Scientist: The target is an A1S_2505 family phage non-structural protein from Pseudomonadota.

Target sequence: MKRAFWSGDKIRRLNGKEIFVFGSNPQGRHGAGAARDAMSFGAVRFNGRGLQGSSYALVTKNLKAGFKEKSTGIVYEKEGYLSVSDEQIIDNIKELYACAESMPDYRFYIPYRLECWPNGGVKKSLNGHGAIKMLDLFFKAGTIPINISFHTSLKPYWR

Starting minibinder: MTEDEKMQKMYKEAKEELKELFKKARKQGYNVEDEDIYDILDADEIKPIEEMPEVEEYLKKKKK

Here is the predicted structure of the unmutated complex.
Amino acid sequence: MKRAFWSGDKIRRLNGKEIFVFGSNPQGRHGAGAARDAMSFGAVRFNGRGLQGSSYALVTKNLKAGFKEKSTGIVYEKEGYLSVSDEQIIDNIKELYACAESMPDYRFYIPYRLECWPNGGVKKSLNGHGAIKMLDLFFKAGTIPINISFHTSLKPYWR
Amino acid sequence: MTEDEKMQKMYKEAKEELKELFKKARKQGYNVEDEDIYDILDADEIKPIEEMPEVEEYLKKKKK
Repeated sequence: MKRAFWSGDKIRRLNGKEIFVFGSNPQGRHGAGAARDAMSFGAVRFNGRGLQGSSYALVTKNLKAGFKEKSTGIVYEKEGYLSVSDEQIIDNIKELYACAESMPDYRFYIPYRLECWPNGGVKKSLNGHGAIKMLDLFFKAGTIPINISFHTSLKPYWR
Repeated sequence: MTEDEKMQKMYKEAKEELKELFKKARKQGYNVEDEDIYDILDADEIKPIEEMPEVEEYLKKKKK
């Protein structure tokens, strides 16, 4: 089996056995960006973690300092930019890998697309990371399952 | 101040602006709560609130 990459500006529709992975918050407030798109794929309001409908919520940011995620017991002390540590994101990615490995007939789409400012700097999202940094965290989490698809803009950075 | 500290500060400022905006909206008859600001703050990019058309779109859906 060969690793597939997705292309275009965003995932607009899912066909068959496909899961839309999106950057989430433990509050499950799926109000904007990729998380809002995930609502059309079955994401569940106030559910911030894991498989939901045809989407997967990957916690990468926290919206309200001091929030306690009841399902994990984790207390998120920071909010907004860089609010979830690299180590916690890596742990969350390991959970995603286990899910993807348990569903080998499904293809999981990772939404990060490389975007740069006119001066060449990599654009970062609210979680504080750009697409290349996120890919690095995916590699640090272990061997990326073959059924996880990244955007073609990240293909040159694949190791 | 580091770039990361500046971005964290921008988030907190946007949060306070949205709280005030939602308080005004409630007085004008919109059906929004203080915690609903987090539906907006989930954005991929934090900008000054007046530059976010999604705020007006959100409030339109909350008219009583």

All structures and binding outcomes here are computed predictions, not measurements.

What does Q8L do? In helix 1, the binder's Q8 lies against target Y81 and hydrogen-bonds to its backbone.

Colleague: Predicted binding is essentially unchanged, so the starting design remains the current lead. Leucine cannot make that hydrogen bond and only grazes target E79 and Y81, which suggests the bond is dispensable here.

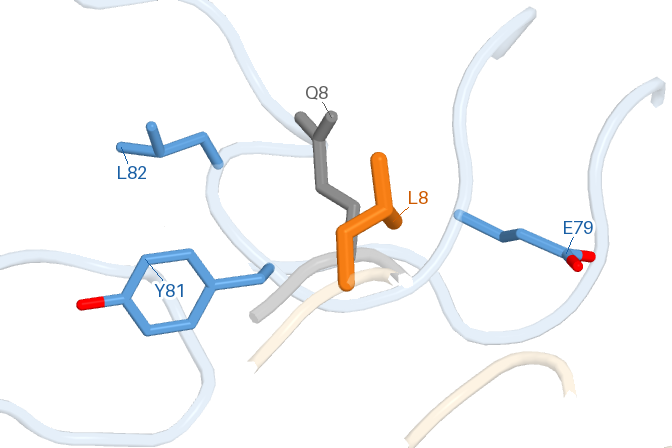
Q8L beside target E79, Y81 and L82, with the old side chain gray, the new one orange and target residues blue. These views use one predicted model apiece and draw its polar contacts as dashes; the text goes by what most predictions agree on, which may be fewer bonds.

Scientist: What about L41Y? This binder loop residue just brushes target L63 and L126.

Colleague: Computed binding goes down sharply, and the mutant has no reliable placement on the target. The larger ring may disturb the loop, but those faint contacts don't explain the loss.

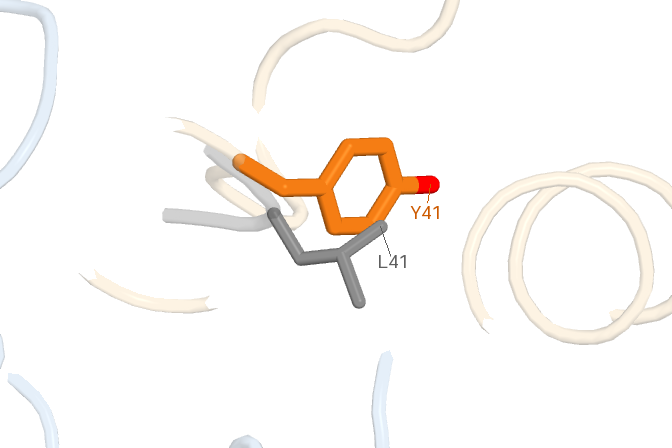
L41Y, with no target residue close enough to draw.

Scientist: And E35D, in helix 2? The binder's E35 forms a salt bridge with target K64, and its backbone hydrogen-bonds to target R29.

Colleague: It comes out ahead in the prediction and becomes the current lead. Aspartate keeps both interactions, while binder D42 gains contact with target L63. A shorter acid may hold the same charge pair with less flexibility to give up.

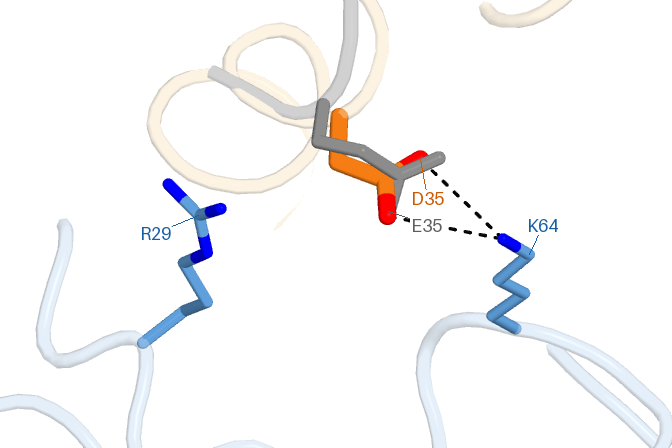
E35D with target R29 and K64.

Scientist: On that same helix, Y38 rests against target R29, L63 and K64. How does Y38V fare?

Colleague: Predicted binding is greatly reduced, with no dependable bound arrangement. Valine is probably too short to cover the leucine and the long hydrocarbon stems of arginine and lysine as a ring can. Y38 stays.

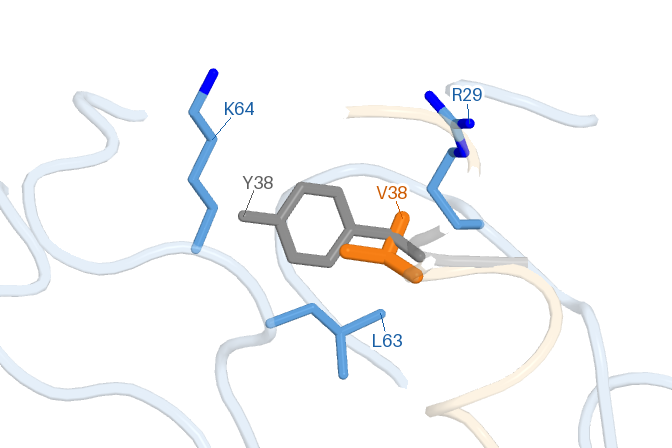
Y38V with target R29, L63 and K64.

Scientist: What happens with A43P? The alanine sits in a binder loop, in slight contact with target A32 and L126.

Colleague: Computed binding goes up, and this mutant takes over as the current lead. The binder shifts, with proline nestling against target K61, L63 and G80. Binder D44 gains a salt bridge to target K61, and binder D42 meets target A32. In exchange, D42 loses target L63 and its hydrogen bond to the target's G31 backbone, and binder Y11 leaves target L126. Proline likely stiffens the loop while adding nonpolar contact.

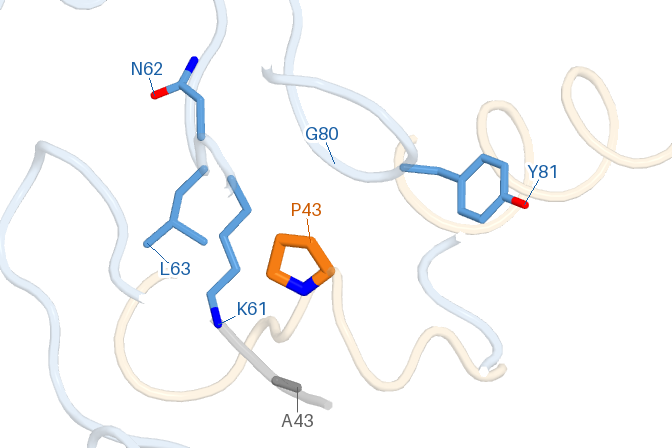
A43P with target K61, N62, L63, G80 and Y81, the old binder overlaid on the new pose.

Scientist: The binder's I40, in helix 2, has no consistent contact with the target. Does I40V matter?

Colleague: Predicted binding is reduced, so isoleucine stays. Valine makes no lasting contact either. The missing methyl group might support the binder's own fold, but the interface offers no explanation.

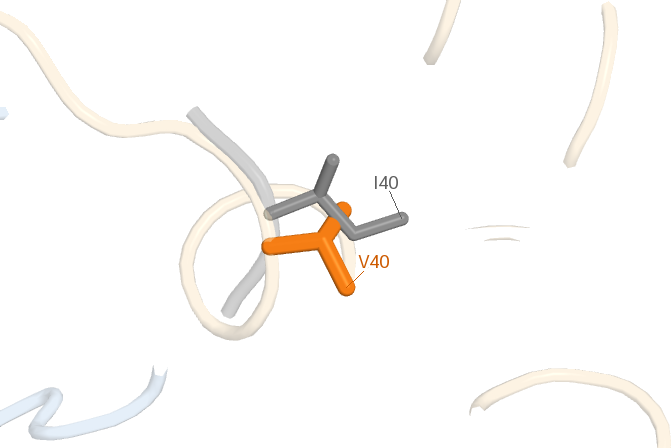
I40V, with no target residue near enough to show.

Scientist: What about D36Y, where helix 2 forms a salt bridge with target R29?

Colleague: That comes out behind in the prediction and is dropped. Tyrosine finds no stable partner, and a hydrogen bond from binder D4 to target Y81 also disappears. Losing the negative charge beside the arginine is the likely cost.

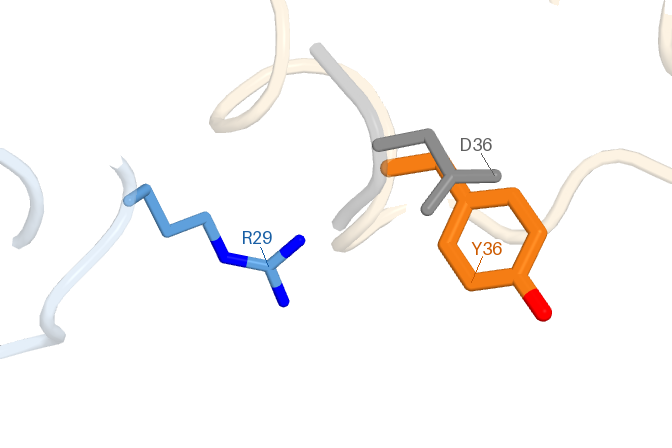
D36Y with target R29.

Scientist: Take Y11K/Y38D/I46W together. In helix 1, Y11 hydrogen-bonds to the target's L63 backbone and touches L63, E79 and G80. Y38 covers target R29, L63 and K64, and the loop's I46 meets target Y81.

Colleague: Computed binding goes down steeply, and no convincing complex emerges. Swapping contacting rings for charges could be costly, as could a bulky tryptophan, but their effects can't be separated. None is kept.

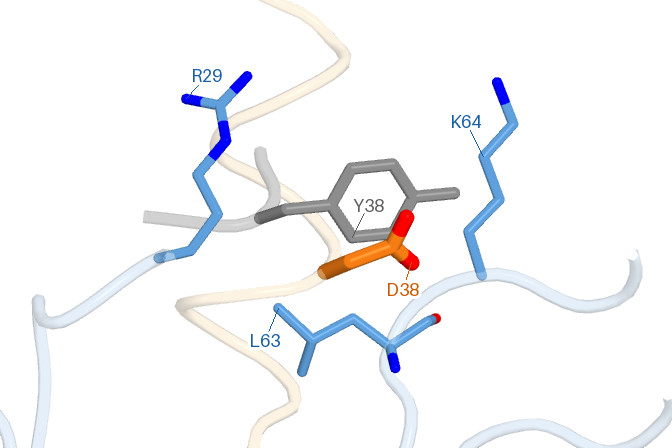
Y38D with target R29, L63 and K64, the mutant overlaid on the earlier design's pose.

Scientist: How about D4E/Q8N/I49V? In helix 1 of the current lead, D4 and Q8 both touch target Y81, with D4 also hydrogen-bonding to it. The loop's I49 has no regular target contact.

Colleague: Predicted binding is improved, and all three replacements carry forward. E4 gives up the hydrogen bond but lies against target Y81 and L82. N8 touches Y81 and hydrogen-bonds to its backbone, while V49 stays clear of the target. Binder K15 fits less closely against target E79 but keeps its salt bridge. The new side-chain lengths may suit the Y81 patch, though no single replacement can take the credit.

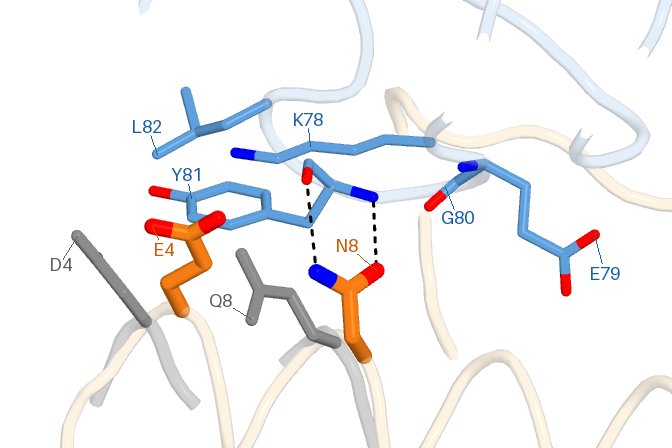
D4E/Q8N with target K78, E79, G80, Y81 and L82.

Scientist: And A14L, at a helix 1 position without any lasting target contact?

Colleague: The mutant comes out behind in the prediction, so alanine remains. Leucine doesn't engage the target, yet binder D36 loses its salt bridge to target R29 and binder I46 loses target Y81. Extra bulk may nudge the binder's helices out of position.

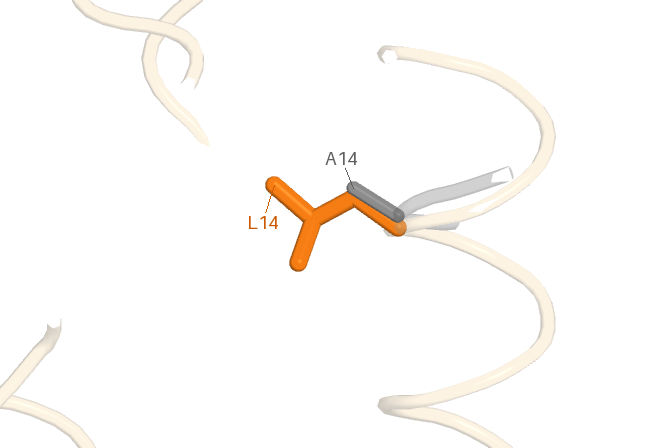
A14L, with no target residue within drawing range.

Scientist: What does E4F/I40Y/D42F do? E4 touches target Y81 and L82, and I40 now grazes target A32. In the loop, D42 contacts A32 and pairs with target K61.

Colleague: Computed binding goes down by a wide margin, and the set is discarded. F4 retains only L82, Y40 has no stable contact, and F42 spreads over target R29, G31, A32 and L63. Binder P43 and E45 gain hydrogen bonds, but the salt bridges from binder D42 and D44 to target K61 vanish, as does binder D36's to target R29. The new contacts apparently can't make up for the lost charge pairs, though the blame can't be assigned to one replacement.

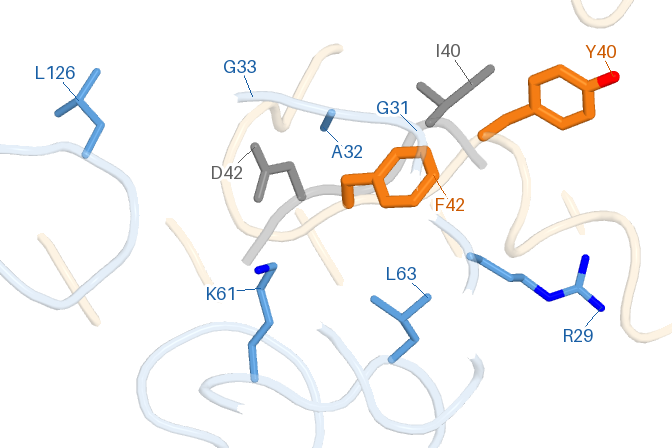
D42F/I40Y with target R29, G31, A32, G33, K61, L63 and L126.

Scientist: Consider N8I/D39Y/P43Y. N8 hydrogen-bonds to the target's Y81 backbone, D39 in helix 2 forms salt bridges with target R29 and R45, and P43 sits against target K61, L63 and G80.

Colleague: Predicted binding is much reduced, with no trustworthy pose, so the current lead stands. Removing the acid between the arginines and the loop's rigid proline could both hurt, but neither is tested alone here.

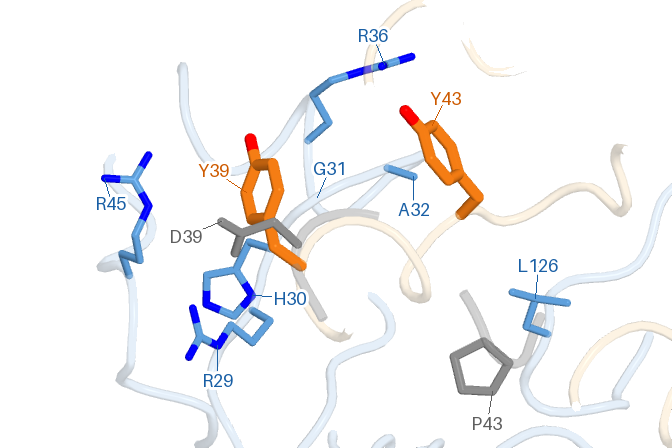
D39Y/P43Y with target R29, H30, G31, A32, R36, R45 and L126.

Scientist: K24E reverses a charge in helix 1, where the lysine makes no sustained target contact. What follows?

Colleague: It comes out about level in the prediction and isn't adopted. Glutamate has no partner either, so this charge probably sits too far from the interface to matter.

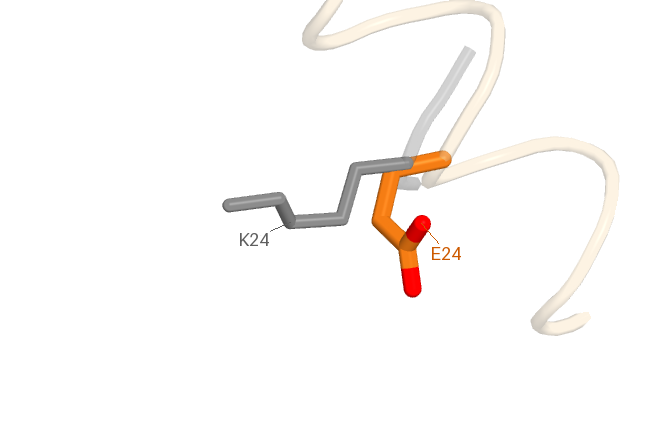
K24E, with no target residue nearby to display.

Scientist: And E33T, at a binder loop position that also lacks a regular target contact?

Colleague: Predicted binding is effectively unchanged, and E33 stays. Threonine doesn't engage the target either, so the position seems to tolerate losing its charge.

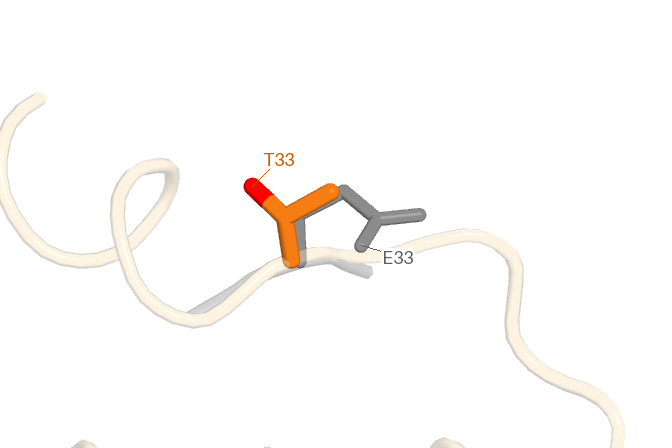
E33T, with no target residue close enough to include.

Scientist: What about D35Q/P43Y/D44N? D35 pairs with target K64, P43 contacts target K61, L63 and G80, and the loop's D44 pairs with target K61.

Colleague: This falls far behind in the prediction and is set aside. The binder shifts, and both salt bridges go. Q35 and N44 make backbone hydrogen bonds to target R29 and L126, respectively, while Y43 touches target A32. Binder Y11 regains target L126, and binder D42 trades A32 for hydrogen bonds to target N25 and G31. Several contacts resemble the starting design's, so the mutant may undo the fit that proline brought, besides removing charges. Their shares remain unclear.

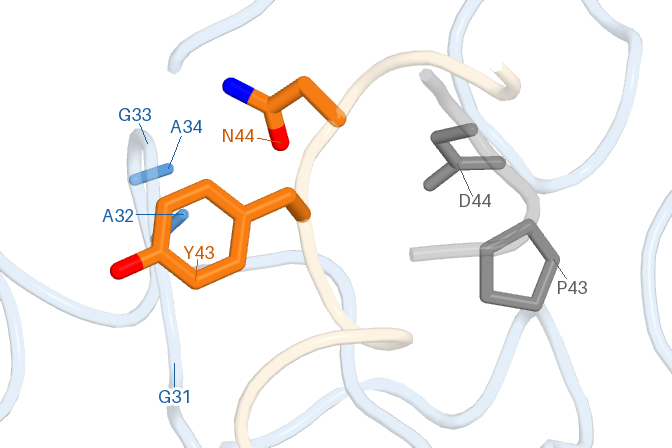
D44N/P43Y with target G31, A32, G33 and A34, the old binder overlaid on the new pose.

Scientist: How does K15D/D42E/E45Y fare? K15 in helix 1 forms a salt bridge with target E79, D42 meets target A32 and K61, and the loop's E45 lies against target L126.

Colleague: Computed binding goes down heavily, leaving no credible docked structure, and nothing carries forward. D15 would face a like charge at E79, and the larger loop residues may fit poorly. Any of these could contribute.

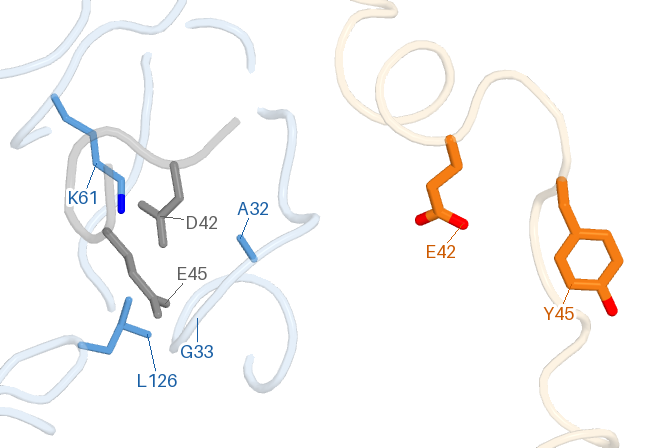
D42E/E45Y with target A32, G33, K61 and L126, the mutant overlaid on the earlier design's pose.

Scientist: What about Y11F alone? The tyrosine touches target E79 and G80 and hydrogen-bonds to the target's L63 backbone.

Colleague: Predicted binding is greatly reduced, so tyrosine stays. Phenylalanine keeps the contacts with E79 and G80 but loses the hydrogen bond. Since only the hydroxyl differs, that bond is very likely an anchor.

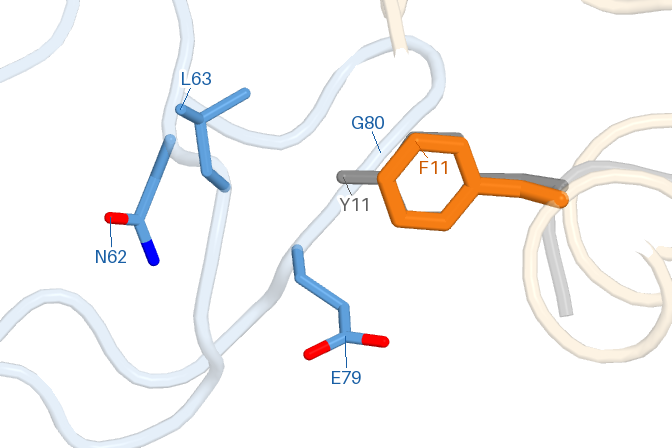
Y11F with target N62, L63, E79 and G80.

Scientist: And K61R? The binder's own K61, in helix 3, sits near the positive charge of target R36.

Colleague: Computed binding holds about steady, and the replacement isn't kept. Arginine still puts a positive charge near R36, so any repulsion presumably persists.

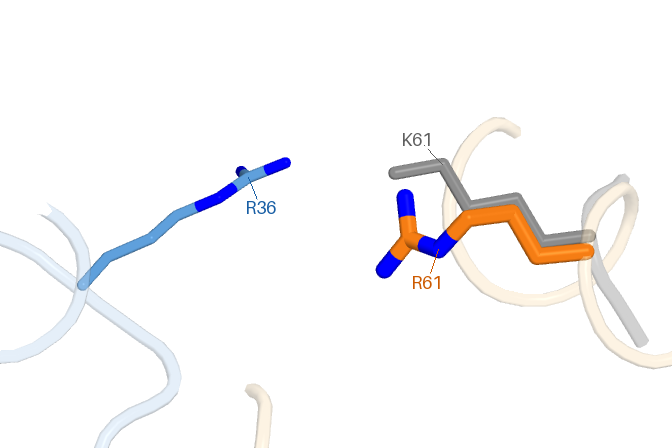
Binder K61R with target R36.

Scientist: Which design is best overall?

Colleague: The current lead, carrying D4E/Q8N/E35D/A43P/I49V. It comes out far ahead of the start in the prediction, with a confidently modelled interface.

Final sequence: MTEEEKMNKMYKEAKEELKELFKKARKQGYNVEDDDIYDILDPDEIKPVEEMPEVEEYLKKKKK

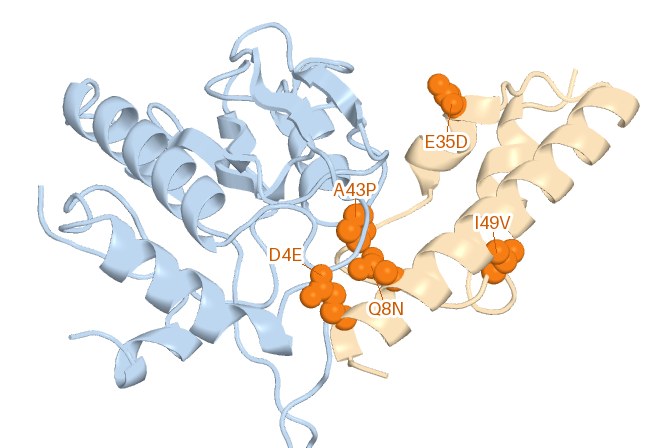
The whole final complex, with the target pale blue, the binder pale orange and side chains that differ from the start as orange spheres.

Scientist: So what does this target want from a binder?

Colleague: The predictions favor acids facing its positively charged loops: binder D35 for target K64, D36 for R29, D39 for R29 and R45, and D42 and D44 for K61. Binder K15 supplies the opposite charge for target E79. Single replacements support the short acid at 35 and the acid at 36; the other pairings rest on modelled contacts and combined mutants.

They also favor tyrosine at binder position 11, with its hydroxyl reaching the target's L63 backbone, a large ring at 38 over target L63 and K64, and proline at 43 against target K61, L63 and G80. Binder E4, M7, N8 and I46 surround target Y81, where position 8 appears more forgiving.

The predictions argue against exchanging interface acids for aromatic rings, removing Y11's hydroxyl or shrinking Y38. They also disfavor adding bulk at binder positions 14 and 41 or trimming I40, even though those residues have little direct contact with the target.